# Sequence variants of a minibinder against ribosomal protein uL23m

The starting design was an 87-residue helical minibinder set against the large ribosomal subunit protein uL23m from Planctomycetota. All structures and binding effects described here were predicted by computer, and none was measured.

Target sequence: MHLANTRNAYSFEVHPKSNKIQIRSAVEQLYNVKVLEVRTANIKGKPRRRGRFIGLTRHWKKAVVVLHKDNRIDLF

Starting binder sequence: SEEELRTIFFSIRDIIALRVKKEIEKRGSLSIEEFKDLVLEGLDELIEEIEDELTEDQYDYLKGAGRINMIVSVRLHLKSKYGIFNQ

Here is the predicted structure of the unmutated complex.
Amino acid sequence: MHLANTRNAYSFEVHPKSNKIQIRSAVEQLYNVKVLEVRTANIKGKPRRRGRFIGLTRHWKKAVVVLHKDNRIDLF
Amino acid sequence: SEEELRTIFFSIRDIIALRVKKEIEKRGSLSIEEFKDLVLEGLDELIEEIEDELTEDQYDYLKGAGRINMIVSVRLHLKSKYGIFNQ
Repeated sequence: MHLANTRNAYSFEVHPKSNKIQIRSAVEQLYNVKVLEVRTANIKGKPRRRGRFIGLTRHWKKAVVVLHKDNRIDLF
Repeated sequence: SEEELRTIFFSIRDIIALRVKKEIEKRGSLSIEEFKDLVLEGLDELIEEIEDELTEDQYDYLKGAGRINMIVSVRLHLKSKYGIFNQ
């Protein structure tokens, strides 16, 4: 399901070592957009099961990137 | 579930990141468009391999918003883990 963009914001799952400067740069370079704000949170892995595998997901970083109102990242 | 989708997403990211790393080693460099094309080709291929294990919502995400997410995720993974794209 595509995230709602009421604030023109996009969510990304990124490497825990990524910082806000790197995230902004990547999004701006890859998509030629102006990033107004980057928010991050470090997330602990949760128990999961896939088939016969049992274990924790990895720790990861959630990034929320807010774009200028005139910019969009096209999904299709 | 969202946890299951995230596990699938990270597994795909790791596989694609290694494939892209090998292509950079082979070619010397990649343009932004070549990078995006390799990521999306890898994503489409891996989705096809596991399509019967995906719910409709998971499939729709990976073919939609997940494409945008994967490109950024692979880029940052390569930088953080392998030191690629240091500009």

Binder helix 3 ran through the middle of the interface. Its I68, I71 and V72 covered a hydrophobic patch around target F12, L30 and Y31, while its N69 and S73 hydrogen-bonded to the backbone of target E13, in a strand. Helix 2 leaned on target L30, and helix 1 lay against target E13 and W60. Each variant was compared with the working design, meaning the best one so far.

## 1. A65→W and V72→F

With A65→W and V72→F, the binder was predicted to hold the target far more loosely. No reliable pose emerged. In helix 3, A65 had made no steady contact, whereas V72 had nestled among target F12, V27 and Y31. Phenylalanine may have overfilled that space, although the bulky tryptophan could also have interfered.

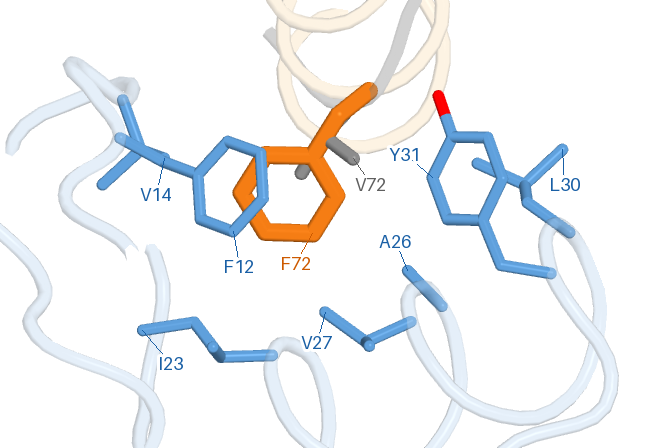
V72→F, with the old side chain in gray, the new one in orange, and target residues including F12, V27 and Y31 in blue. These views use one predicted model apiece and draw its polar contacts as dashes; the discussion ignores those that don't recur across predictions.

## 2. R6→M and H77→N

After R6→M and H77→N, the complex was expected to form less readily, and its geometry was uncertain. R6 in helix 1 had rested on target W60, and H77 in helix 3 on target H15. Arginine and histidine both stack well against aromatic rings, so either replacement might have cost useful packing.

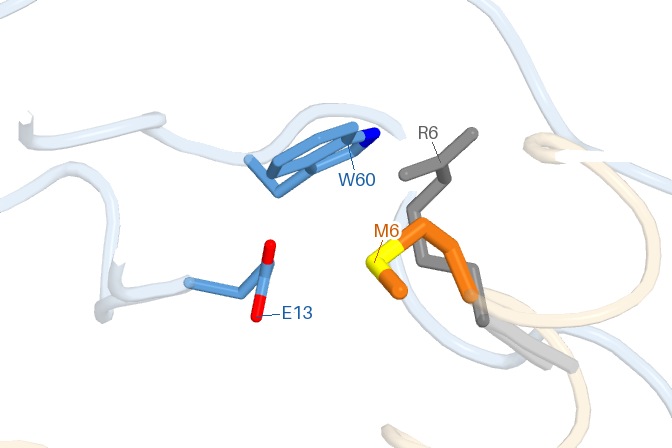
R6→M beside target E13 and W60.

## 3. E3→R and I71→F

For the E3→R and I71→F variant, computed binding strength shrank sharply, and the binder could not be placed with confidence. E3 in helix 1 had grazed target K46, so arginine may have introduced repulsion. In helix 3, a rigid phenyl ring may have fitted poorly where I71 had met target L30 and Y31.

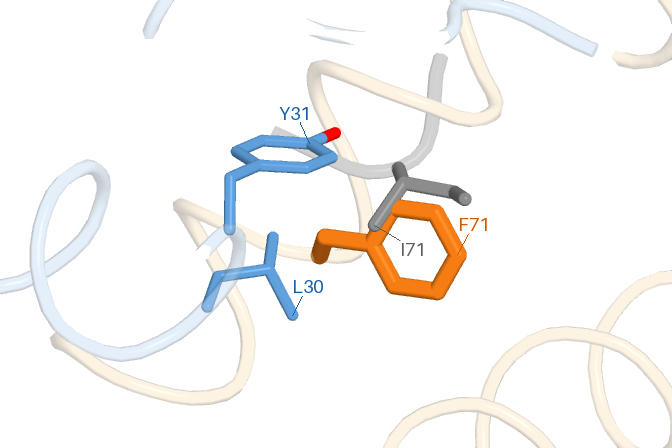
I71→F beside target L30 and Y31.

## 4. I68→Y and K81→N

Together, I68→Y and K81→N in helix 3 reduced predicted affinity. The tyrosine kept the isoleucine's contacts with target F12, Y31, I73 and L75 and also reached target Y10. The asparagine hydrogen-bonded to target H15, where the lysine had lacked a steady partner. These added contacts did not explain the loss.

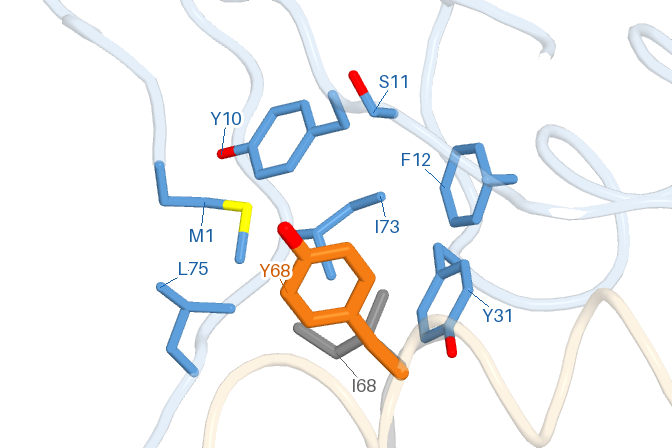
I68→Y among target Y10, F12, Y31, I73 and L75.

## 5. R6→M and S73→H

The binder carrying R6→M and S73→H was modelled as binding much more loosely, with no dependable pose. The small S73 in helix 3 had hydrogen-bonded to the backbone of target E13, a close approach that histidine might obstruct. The loss exceeded that of variant 2, which shared R6→M, casting suspicion on the histidine without isolating it.

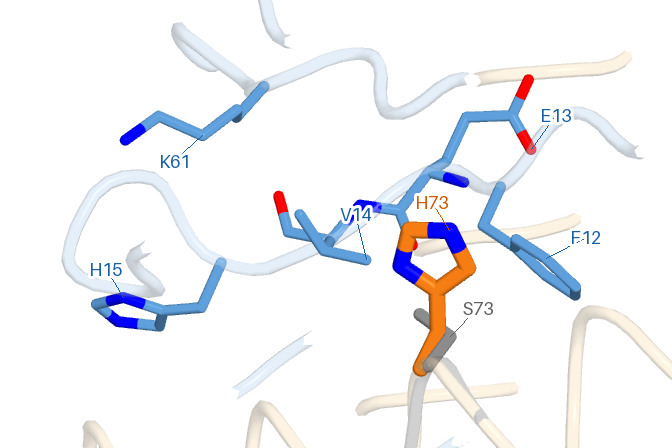
S73→H, laid onto the earlier design's pose, near target F12, E13, V14 and H15.

## 6. S11→D and I71→V

With S11→D and I71→V, the complex was predicted to form far more readily. S11 in helix 1 had lacked a steady partner, but aspartate made a salt bridge with target R58, against which binder F10 now packed as well. In helix 3, the smaller valine retained contact with target L30 and Y31. Charge pairing was a plausible source of the gain, though an easier fit at position 71 could have contributed. This variant became the working design.

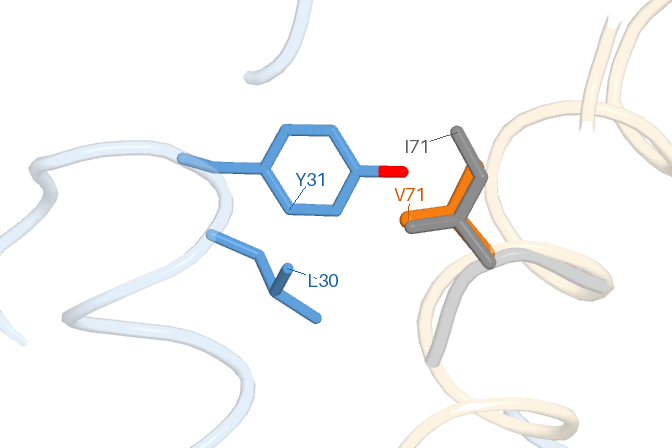
I71→V against target L30 and Y31.

## 7. V71→G and V72→I

Modelled binding strength fell steeply with V71→G and V72→I. Glycine only brushed target L30 and Y31, while isoleucine added target A26 and L30 to the contacts of position 72. Glycine has no side chain to bury and tends to destabilize helices, so it may have loosened helix 3. Crowding by the isoleucine was also possible.

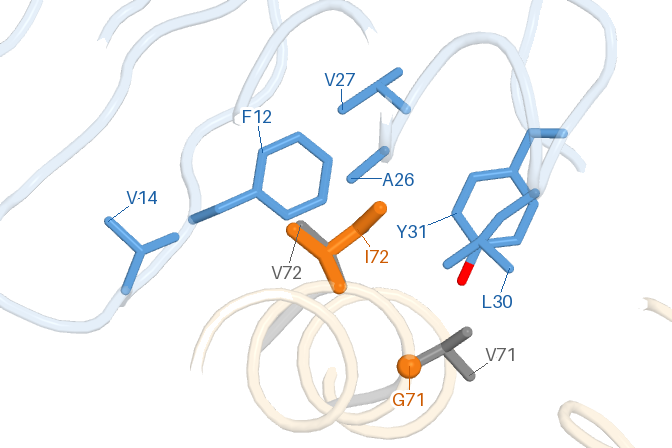
V71→G and V72→I facing target F12, A26, V27, L30 and Y31.

## 8. D14→W and N69→F

The pair D14→W and N69→F greatly reduced computed affinity and left the pose unresolved. D14 in helix 1 had formed a salt bridge with target R58. N69 in helix 3 had touched target F12 and hydrogen-bonded to the backbone of target E13. Tryptophan carries no charge and phenylalanine no polar group, so both polar links were probably lost.

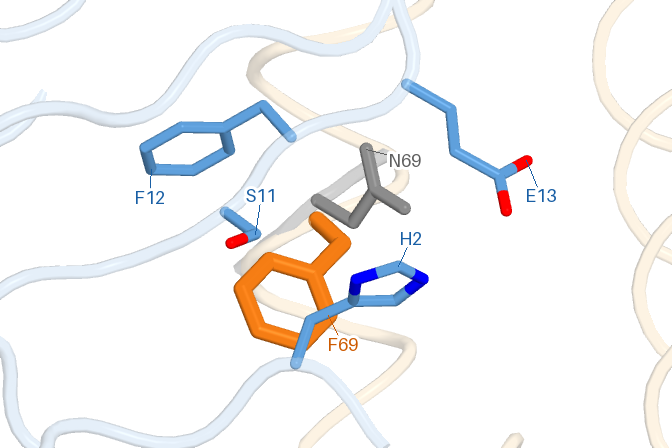
N69→F near target S11, F12 and E13.

## 9. D14→E and I68→L

Given D14→E and I68→L, the binder was expected to grip the target far more loosely. Glutamate kept the negative charge but lost the salt bridge to target R58. Leucine stayed on the hydrophobic patch, trading target F12 for Y10. Both mutations were conservative, which suggested that length or branching mattered at one or both sites.

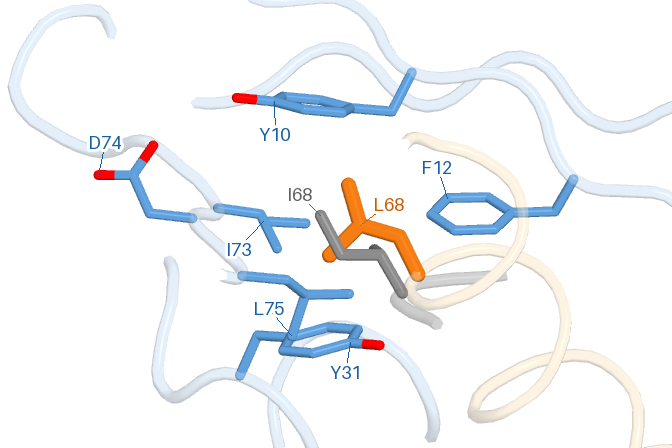
I68→L among target Y10, F12, Y31, I73 and L75.

## 10. N69→Y and V72→I

After N69→Y and V72→I, the complex was computed to form much less readily, and no trustworthy pose was found. Both mutations enlarged helix 3 residues that had sat against target F12. As in variant 8, a ring at position 69 may have disrupted the hydrogen bond to the target backbone, and isoleucine may have been too large at 72.

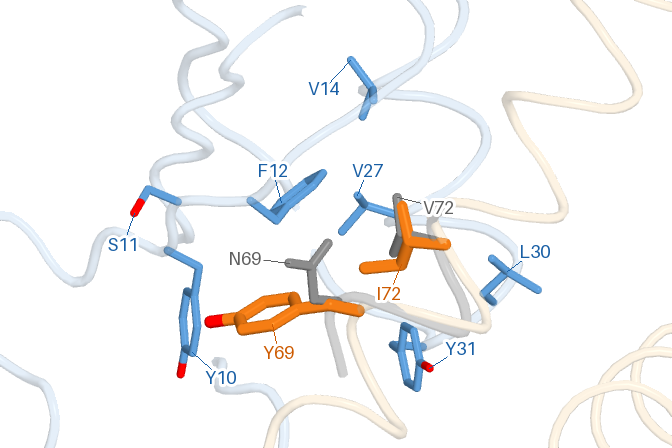
N69→Y and V72→I near target Y10, F12, V27 and Y31.

## 11. N69→L and S80→K

For N69→L with S80→K, predicted binding strength dropped heavily, leaving the binder's placement uncertain. Leucine is close to asparagine in size, but its side chain cannot hydrogen-bond to target E13. Farther along helix 3, S80 had touched target H15, where a long, positive lysine may have been unwelcome with target K17 nearby.

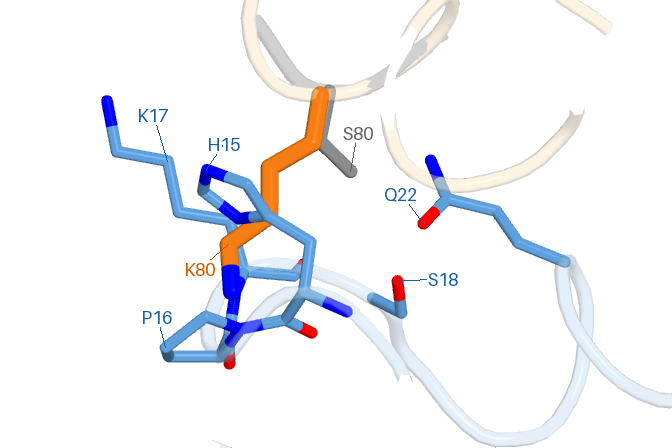
S80→K, laid onto the earlier design's pose, near target H15, K17 and S18.

## 12. T7→E and L76→V

The combination of T7→E and L76→V enhanced modelled affinity. T7 in helix 1 had only skimmed target R48 and R58. Glutamate lay against target T57 and engaged R58 through a salt bridge and hydrogen bonds involving both backbones. In helix 3, valine kept target V14 and I23 but gave up Q22 and A26. Another acid facing this basic region plausibly helped, although neither mutation was tried alone. Both were carried into the working design.

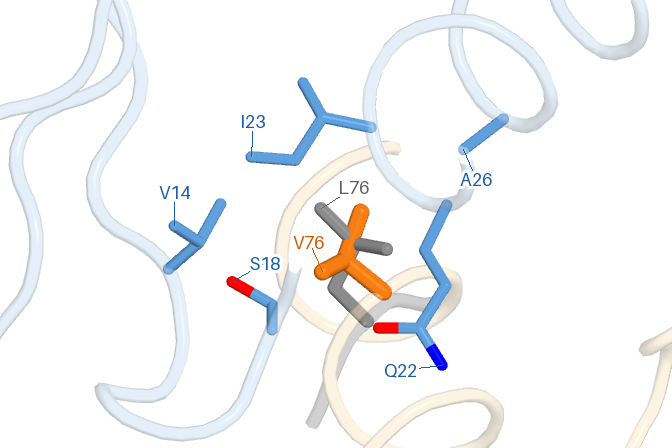
L76→V beside target V14, Q22, I23 and A26.

## 13. F10→T and I32→L

With F10→T and I32→L, binding was predicted to be far looser. F10 in helix 1 had spanned target E13, R58 and W60. Threonine hydrogen-bonded to the first and touched the second but no longer reached the tryptophan, and helix 1 lost its salt bridges to target K46 and E13. In helix 2, leucine kept target L30 but lost Q29. Removing the ring may have unsettled helix 1.

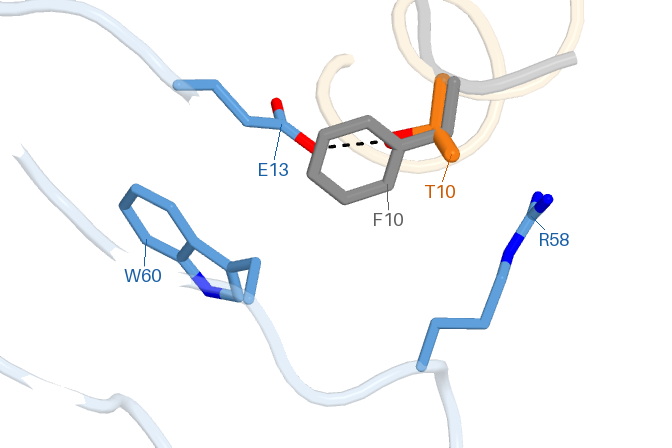
F10→T beside target E13, R58 and W60.

## 14. D14→Q and I68→F

Following D14→Q and I68→F, the complex was expected to assemble less readily. Neutral glutamine lost the link to target R58. Phenylalanine reached target D74 and F76 but left F12, and binder V71 lost contact with target Y31. Either the missing charge or the shifted packing could have been responsible.

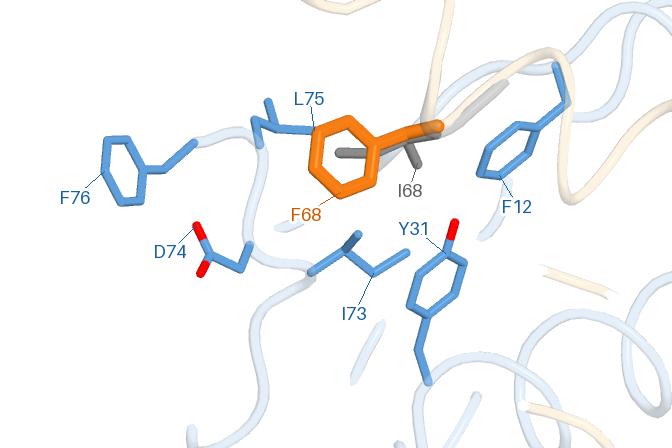
I68→F among target F12, Y31, D74, L75 and F76.

## 15. K36→I and K81→S

With K36→I and K81→S, computed binding strength persisted at about the same level. In helix 2, isoleucine still touched target L30 but lacked the lysine's hydrogen bond to its backbone. In helix 3, serine scarcely reached target H15, on which K81 had come to rest. Those contacts seemed dispensable, or were offset by new ones such as a hydrogen bond from binder K79 to target S25. The mutations were not kept.

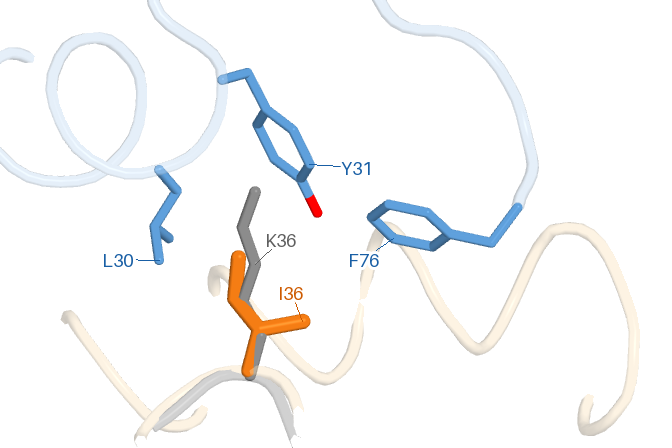
K36→I near target L30, Y31 and F76.

## 16. I68→F and K79→W

Pairing I68→F with K79→W lowered predicted affinity. As in variant 14, position 68 lost target F12 and binder V71 lost target Y31. Tryptophan, farther along helix 3, kept target Q22 and exchanged A26 for S25. The repeated pattern suggested that phenylalanine disturbed the central packing, though the tryptophan may have shared the cost.

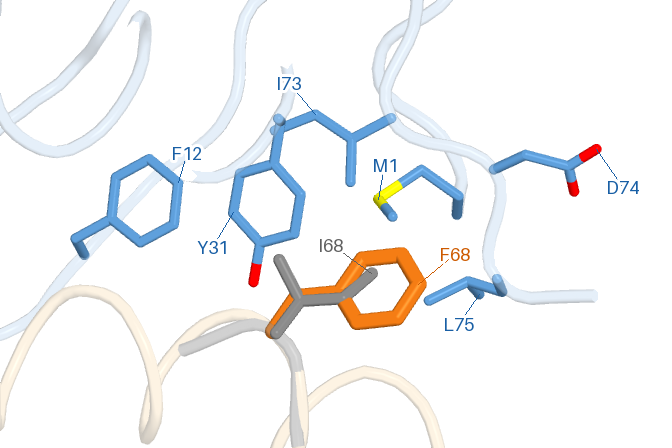
I68→F among target F12, Y31, I73, D74 and L75.

## What the target wants from a binder

The best design overall was variant 12, which carried T7→E, S11→D, I71→V and L76→V and was predicted to bind far better than the start.

Final binder sequence: SEEELREIFFDIRDIIALRVKKEIEKRGSLSIEEFKDLVLEGLDELIEEIEDELTEDQYDYLKGAGRINMVVSVRVHLKSKYGIFNQ

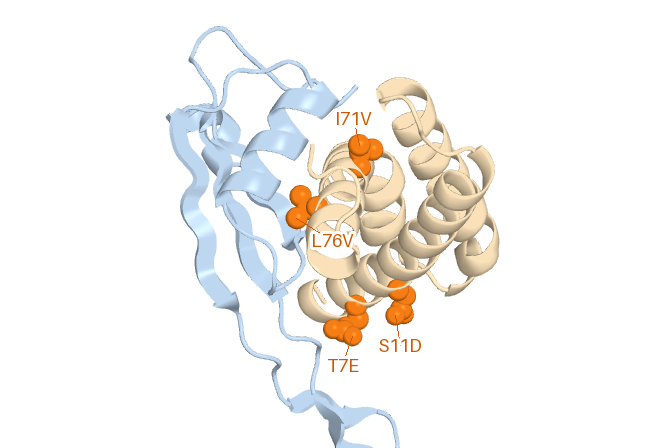
The whole final complex, with the target in pale blue, the binder in pale orange, and side chains that differ from the start as orange spheres.

Because mutations came in pairs, preferences at single positions remained inferences. On helix 3, the predictions favored compact hydrophobic side chains: isoleucine at 68 and valines at 71 and 72 over target F12, V27, L30 and Y31, with valine sufficient at 76. Beside these, they favored the small polar N69 and S73, which hydrogen-bonded to the backbone of target E13. On helix 1, they favored the aromatic F10 against target W60, and the acids E7, D11 and D14 around target R58.

The predictions disfavored variants that put rings at binder positions 68, 69 or 71 to 73, cut position 71 down to glycine, or replaced F10, D14 or N69, even conservatively in the case of D14. Overall, they favored a close fit at the hydrophobic center and complementary charge at its edge over added bulk.